Minibinder mutations against a Bifidobacterium DUF58 domain-containing protein

The binder covered a mostly helical surface on a DUF58 domain-containing protein from Bifidobacterium. One target helix ran through the middle of this site, flanked by a second helix on one side and by residues near the C-terminus on the other. Much of the surface was nonpolar, with acidic side chains at its edges. The 82-residue minibinder met it mainly through its helices 2 and 3.

Target sequence: PSSAKADSLMIRQYEATCRTDTSLTLSVDESDYASREEFEMAVSIHASIGVQCLLQYRPLYVHVGKAHTQPHDAMSFLDATSAIVFQQDFTASLVDGTLQHSANASLYVVTVGSKKTLSRITRMARALPQSARCIVLQADIGMTCSIRRCANCTVITIGKLNDLPLMLGVVP

Starting binder sequence: SKEEAKKKLEEVLKEFEEFVKKAKKKLKKKGKGKKARKLRRRIRKAFRKYAKKILKIAKTGNVNVIAAFFRFFKLARELARR

Structure prediction before any mutation:
Amino acid sequence: PSSAKADSLMIRQYEATCRTDTSLTLSVDESDYASREEFEMAVSIHASIGVQCLLQYRPLYVHVGKAHTQPHDAMSFLDATSAIVFQQDFTASLVDGTLQHSANASLYVVTVGSKKTLSRITRMARALPQSARCIVLQADIGMTCSIRRCANCTVITIGKLNDLPLMLGVVP
Amino acid sequence: SKEEAKKKLEEVLKEFEEFVKKAKKKLKKKGKGKKARKLRRRIRKAFRKYAKKILKIAKTGNVNVIAAFFRFFKLARELARR
Repeated sequence: PSSAKADSLMIRQYEATCRTDTSLTLSVDESDYASREEFEMAVSIHASIGVQCLLQYRPLYVHVGKAHTQPHDAMSFLDATSAIVFQQDFTASLVDGTLQHSANASLYVVTVGSKKTLSRITRMARALPQSARCIVLQADIGMTCSIRRCANCTVITIGKLNDLPLMLGVVP
Repeated sequence: SKEEAKKKLEEVLKEFEEFVKKAKKKLKKKGKGKKARKLRRRIRKAFRKYAKKILKIAKTGNVNVIAAFFRFFKLARELARR
């Protein structure tokens, strides 16, 4: 088990599922985050995953607060992502917009903060299609990174910058 | 080659880190006026320039970019907050 094998598995997965639609959602609710610093880490998690999907030519549906887009190139996605801020008047459920605009995605990736509790993550996960893969990335600055199952999704805790590539290399 | 691409990515990231360091210094001194707004426009142009370099290298070398963009974007957002 080397990093070369993990990289190879990701490439083969892409080649086998190159038409797999990915829904990428970021929580911008200030109450989901312990700090602005944690939010900035979550934005960076979101951005890095989206860029990689676009470089792999995977269809990408992006949901950030009330914005629902389908970027076709990495630069337009990065420009939009660089402008993300908290949305204090956001009242819609985190996944409602996702389902309205990308209900048939085969992979759902949702990035949240440390204040999104397990019960809220479970409720969110139950609202997503059971046939799809669901990955929740929880930004929790200072927490030891981990992977766990929660209802029908995989929850990955990211505590610092280097955790993300490490944890994504081992996601089933 | 993939090894060559990884080396180029690190070089570009180091250049961007130095740019951010210098830009933070200048923003601290210029405050909120017209000069600060001009500097922020230059910074946005630089963000796009470096992002394009990283994307080109990754595409040419067929290299996974998650780690590189995580590092890059963290720096970019730190600068934008100023």

All structures and outcomes described here came from computation, and none from experiment. Each mutant was built on and compared with the reference, meaning the best design up to that point, which at first was the starting binder.

1. R48A came out behind in the prediction. In helix 2 of the reference, R48 lay against target M75 and formed a salt bridge with target D79. The mutant could not be placed reliably on the target, so its contacts were unknown. Alanine has neither the reach nor the charge of arginine, which probably accounted for the loss.

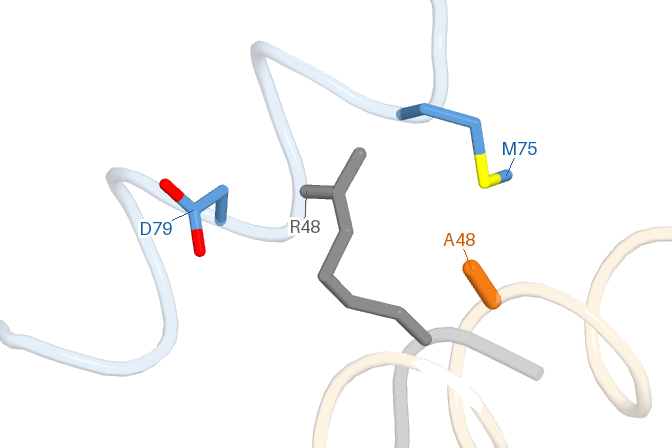
R48A beside target M75 and D79, with the old side chain in gray, the new one in orange and target residues in blue. The close-ups each come from a single predicted structure, whose polar contacts are dashed; some don't hold up in repeat predictions, and the text doesn't count them.

2. I66M/K74R/R81Y left predicted binding about the same. In helix 3, M66 met target S48, Q52, L164 and L168 just as isoleucine had, and R74 rested on target L161, which lysine had only grazed. Y81 stayed against target R36 and E40 without putting a positive charge next to R36. However, binder V65 lost its backbone hydrogen bond to target Q52. Gains and losses may have cancelled, and the mutations were not kept.

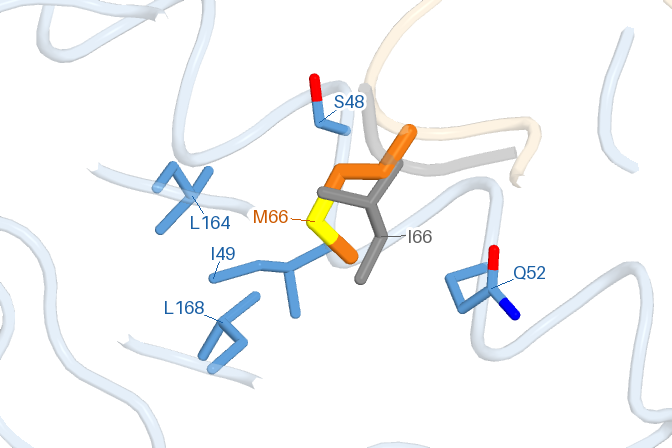
I66M among target S48, I49, Q52, L164 and L168.

3. R48Y was a poorer predicted binder than the reference. Tyrosine still covered target M75 and reached target D79, but through a neutral hydrogen bond in place of the salt bridge. The backbone hydrogen bond from binder V65 to target Q52 also disappeared. Together with R48A, this suggested that position 48 benefited from a positive charge as well as from length.

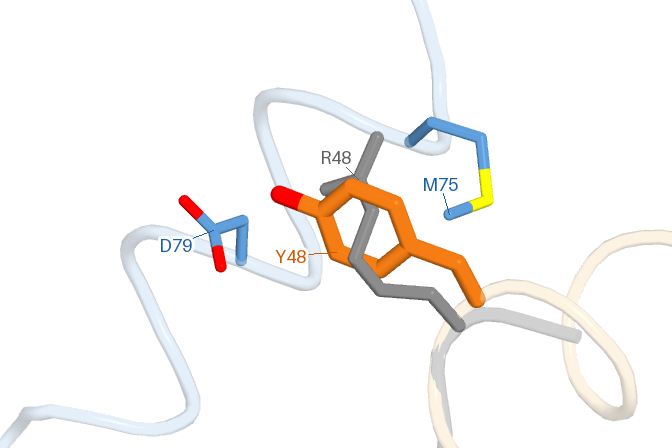
R48Y next to target M75 and D79.

4. L55R was predicted to diminish binding sharply. Binder L55, in helix 2, had nestled among the target's own L55, A74 and M75. No dependable bound arrangement emerged for the mutant. The likely cause was that a charged group had been pushed into a nonpolar patch, where it would have to shed water for little in return.

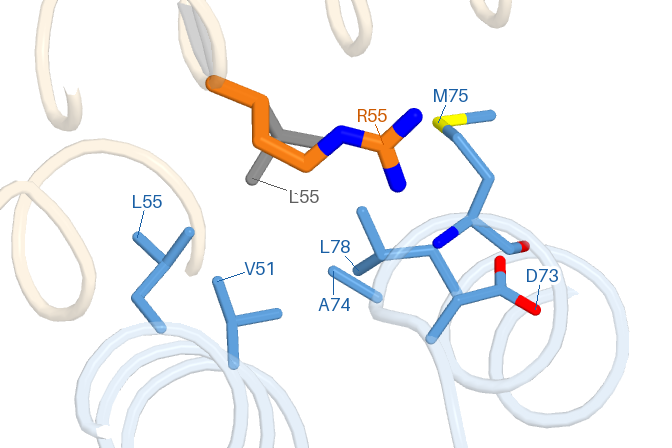
L55R laid onto the reference pose, with target V51, L55, D73, A74, M75 and L78.

5. I66N/F69L/F73Y came out behind in the prediction. All three positions lay on the nonpolar face of helix 3. N66 kept target S48 but let go of Q52, L164 and L168, while L69 held target V51 without S48 or L78. Y73 retained target A47, L78 and T81 but lost V43, S44 and S82. Thinner packing along this face was a plausible explanation, although no single mutation could be blamed.

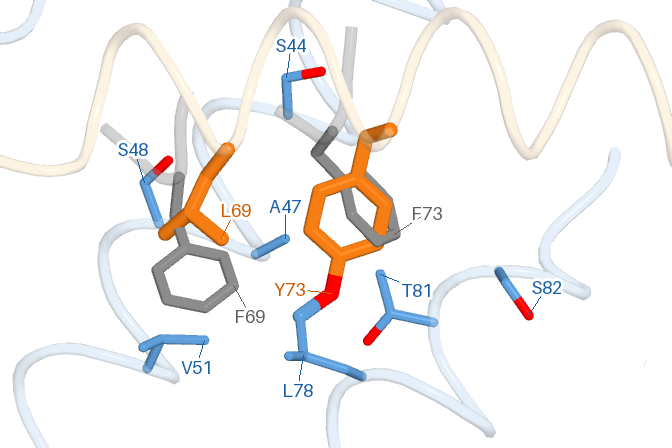
F73Y and F69L facing target S44, A47, S48, V51, L78, T81 and S82.

6. F47Y/K74L/R81N was predicted to boost binding greatly. In helix 2, F47 had only brushed the target, whereas Y47 settled against target L78 and S82 and hydrogen-bonded to the L78 backbone. In helix 3, L74 replaced a loosely engaged lysine, lying against target M41, S44 and L161 and making a backbone hydrogen bond to S44. N81, in the terminal loop, made little contact but removed a positive charge from beside target R36. Any of these changes could have helped, and their shares were not separated. All three were carried forward in the new reference.

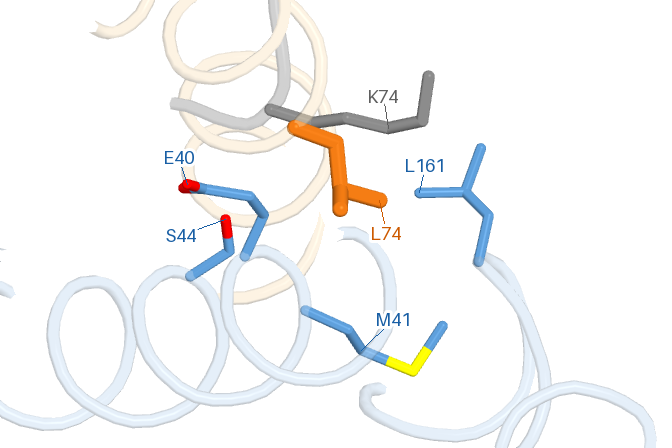
K74L near target E40, M41, S44 and L161.

7. F69I was a better predicted binder than the new reference. Phenylalanine had touched target S48, V51 and L78, and isoleucine kept S48 and V51 while trading L78 for A47. Binder A51 regained target M75 and binder F73 regained target V43 and T81, although binder N64 lost a hydrogen bond to target Q52. The compact, branched side chain may have let the helices seat more snugly. F69I was kept, making F47Y/F69I/K74L/R81N the reference.

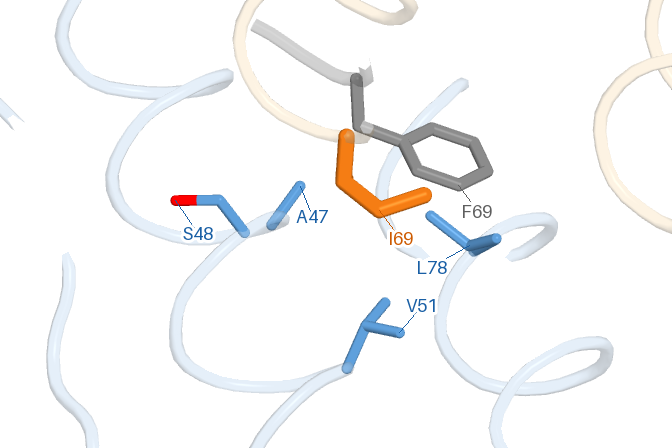
F69I against target A47, S48, V51 and L78.

8. F70W fell far behind in the prediction. F70, in helix 3, occupied a largely hydrophobic pocket formed by target M41, S44, I45, L161 and L164. Tryptophan touched all of these and also reached I158 and K160. Elsewhere, the salt bridge from binder R44 to target D79 was lost, as were the contacts of binder N64 with target Q52 and binder A67 with target P165. The larger ring perhaps gained its local contacts by shifting the rest of the binder.

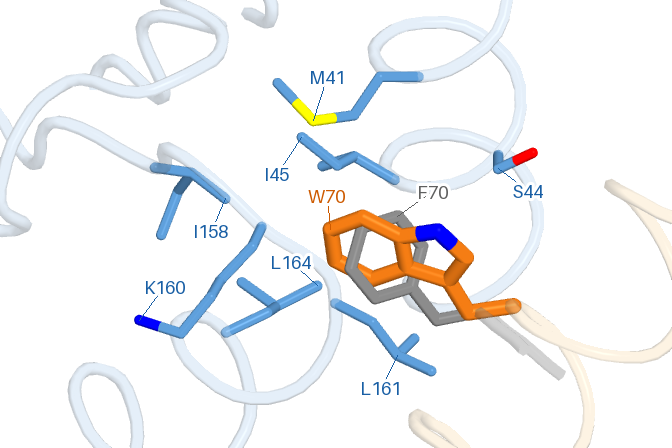
F70W with target M41, S44, I45, I158, K160, L161 and L164.

9. A58H/A67K/A80L was predicted to diminish binding. Neither A58 in helix 2 nor A80 in helix 3 had been in lasting contact with the target. H58 now reached target L55, and L80 skimmed target S82. K67 kept the contact alanine had made with target P165 and added a hydrogen bond to target N162. Against this, binder L55 left target M75 and binder R44 lost its salt bridge to target D79, so the added bulk may have disturbed the existing fit.

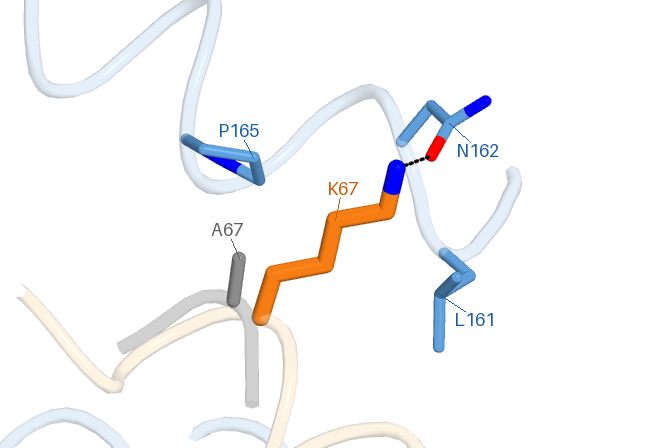
A67K beside target L161, N162 and P165.

10. A58H alone was a much poorer predicted binder. Histidine again pressed on target L55, and the neighbouring region loosened: binder N64 left target Q52, and binder V65 lost both target V51 and its backbone hydrogen bond to Q52. Position 58 apparently had too little room for a ring. This mutation could have explained the previous mutant's decline, but the contacts did not show why it cost more alone.

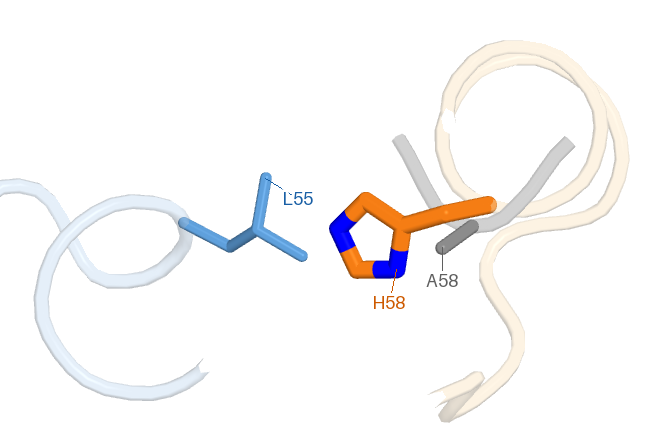
A58H next to target L55.

11. K52R/V65I/A67K came out behind in the prediction. R52, in helix 2, lay on target M75 as lysine had, and K67 again touched target P165 and hydrogen-bonded to N162. At the start of helix 3, I65 kept target V51, L55 and the backbone hydrogen bond to Q52, but no longer packed against Q52. The adjacent binder N64 lost target Q52 and V170. Crowding in this corner was possible, though the responsible mutation was not identified.

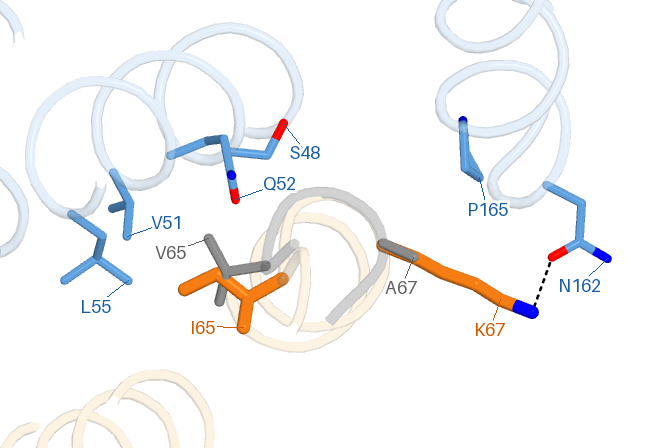
V65I and A67K with target S48, V51, Q52, L55, N162 and P165.

12. I66T was a poorer predicted binder. In the reference, I66 spanned target Y14, S48, Q52, L164 and L168, whereas threonine reached only S48 and L164. Binder N64 and V65 also lost target V170 and V51, respectively, and the salt bridge from binder R44 to target D79 was absent. Threonine is branched like isoleucine but shorter and more polar, and it probably left the pocket underfilled.

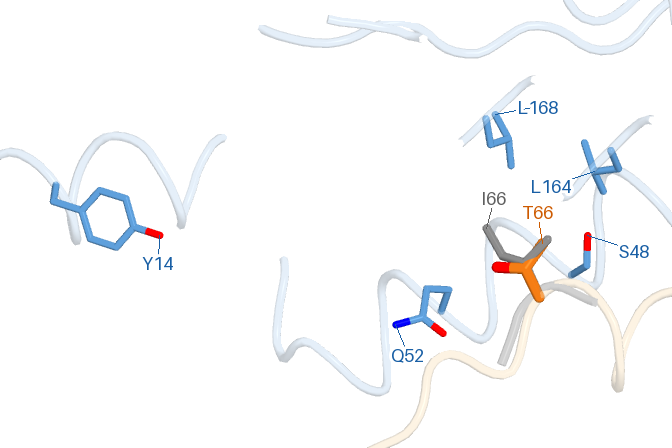
I66T among target Y14, S48, Q52, L164 and L168.

13. V65T/A67N/R71N was predicted to diminish binding substantially. T65 kept target L55 and the backbone hydrogen bond to Q52, and it added another hydrogen bond to Q52, but it gave up V51. N67 hardly met target P165, on which alanine had rested, and N71 fell away from target L161, which arginine had reached. Taken together, the short polar side chains seemed to sacrifice more nonpolar contact along helix 3 than the new hydrogen bond repaid.

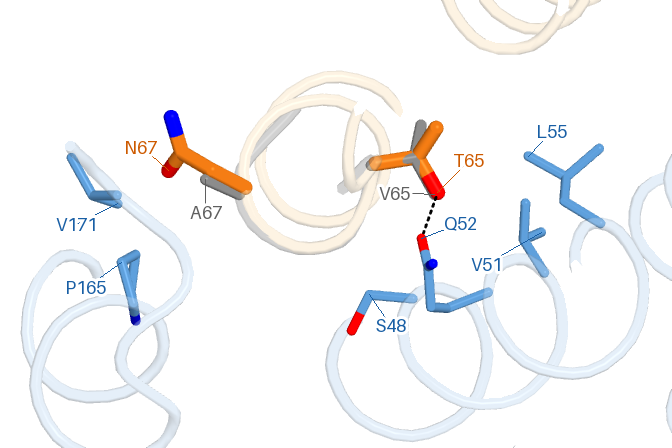
V65T and A67N with target S48, V51, Q52, L55, P165 and V171.

14. I66A came out far behind in the prediction. All of the packing that isoleucine had made against target Y14, S48, Q52, L164 and L168 vanished, leaving only a backbone hydrogen bond to S48. Binder N64 also lost target Q52 and V170, and binder V65 lost target V51. A lone methyl group presumably left a cavity and deprived the start of helix 3 of its anchor.

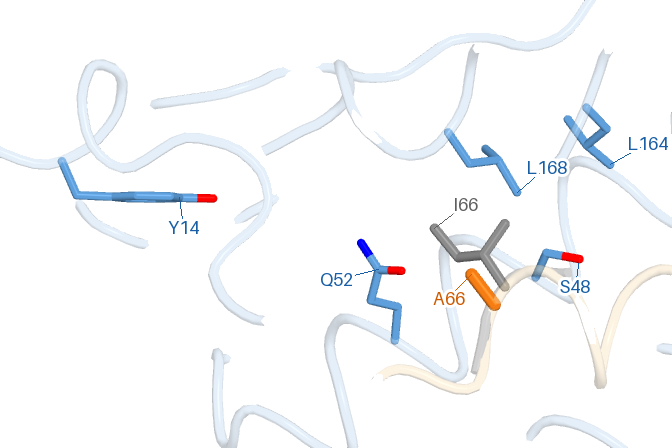
I66A facing target Y14, S48, Q52, L164 and L168.

15. I66S was also a poorer predicted binder, by a smaller margin than I66A. Serine touched target S48 and L168 and hydrogen-bonded to the S48 backbone, but it lost Y14, Q52 and L164. Binder V65 no longer packed against target V51 or Q52. The hydroxyl may have offered some compensation, as it might have in threonine, but neither residue matched a large hydrophobic side chain.

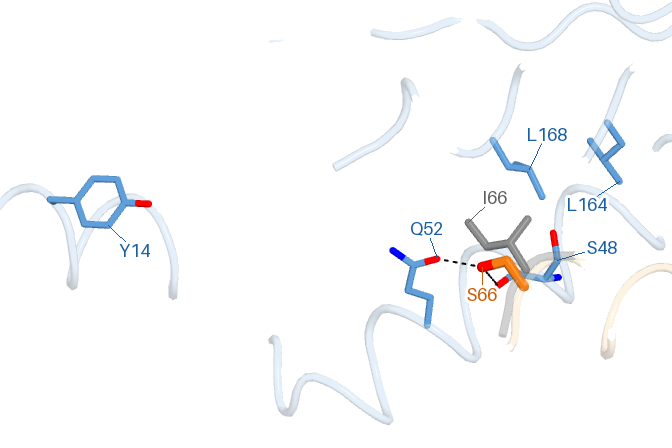
I66S with target Y14, S48, Q52, L164 and L168.

16. L55E/N64R/F73M was predicted to diminish binding severely. In the reference, binder L55 sat on target L55, A74 and M75, and the loop residue N64 touched target Q52 and V170. Binder F73 spread across target V43, S44, A47, L78, T81 and S82. The mutant had no trustworthy pose from which to read new contacts. A charge at position 55 was a suspect, given L55R, but the other two mutations could also have contributed.

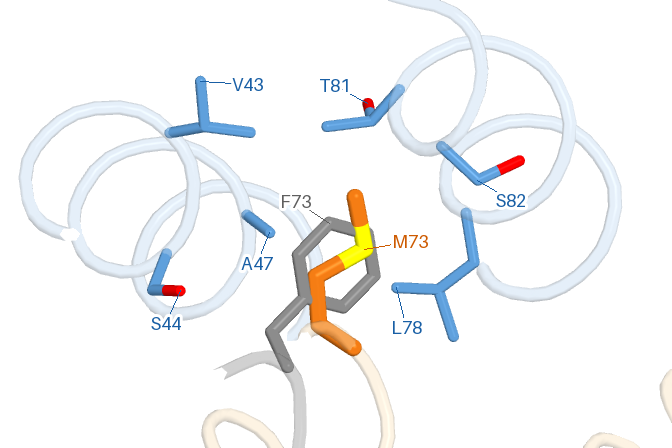
F73M with target V43, S44, A47, L78, T81 and S82.

The best design overall was mutant 7, which carried F47Y/F69I/K74L/R81N. It came out far ahead of the starting binder in the prediction, and its interface was modelled with confidence.

Final binder sequence: SKEEAKKKLEEVLKEFEEFVKKAKKKLKKKGKGKKARKLRRRIRKAYRKYAKKILKIAKTGNVNVIAAIFRFFLLARELANR

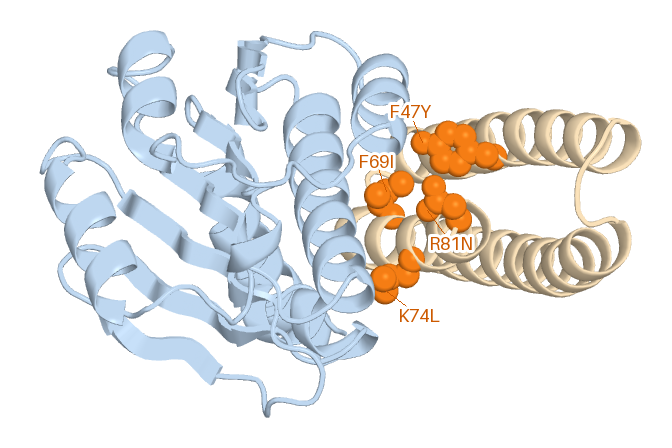
The final complex, with the target in pale blue, the binder in pale orange and the side chains that differ from the start as orange spheres.

The predictions favored a well-fitted hydrophobic face on binder helix 3. Position 66 called for a large nonpolar side chain against target Y14, L164 and L168, with isoleucine retained and methionine tolerated in one combination. At 69, isoleucine suited target A47 and V51 better than phenylalanine did, and at 70, phenylalanine suited the pocket by target M41, I45, L161 and L164 better than tryptophan. Binder V65, A67 and F73 completed this face, although they were changed only in combinations.

On helix 2, the predictions favored leucine at 55 for the patch around target A74 and M75, a small residue at 58, and arginine at 48 to pair with target D79. Binder R44 and R77 supplied further salt bridges to target D79 and E40, but were never mutated. Binder Y47, L74 and N81 were favored as a set, offering a hydrogen bond to the target backbone, nonpolar contact and a neutral neighbour for target R36. The changes to avoid were a charge at binder position 55, small or polar residues at 66, loss of the positive charge at 48, and extra bulk at 58 or 70.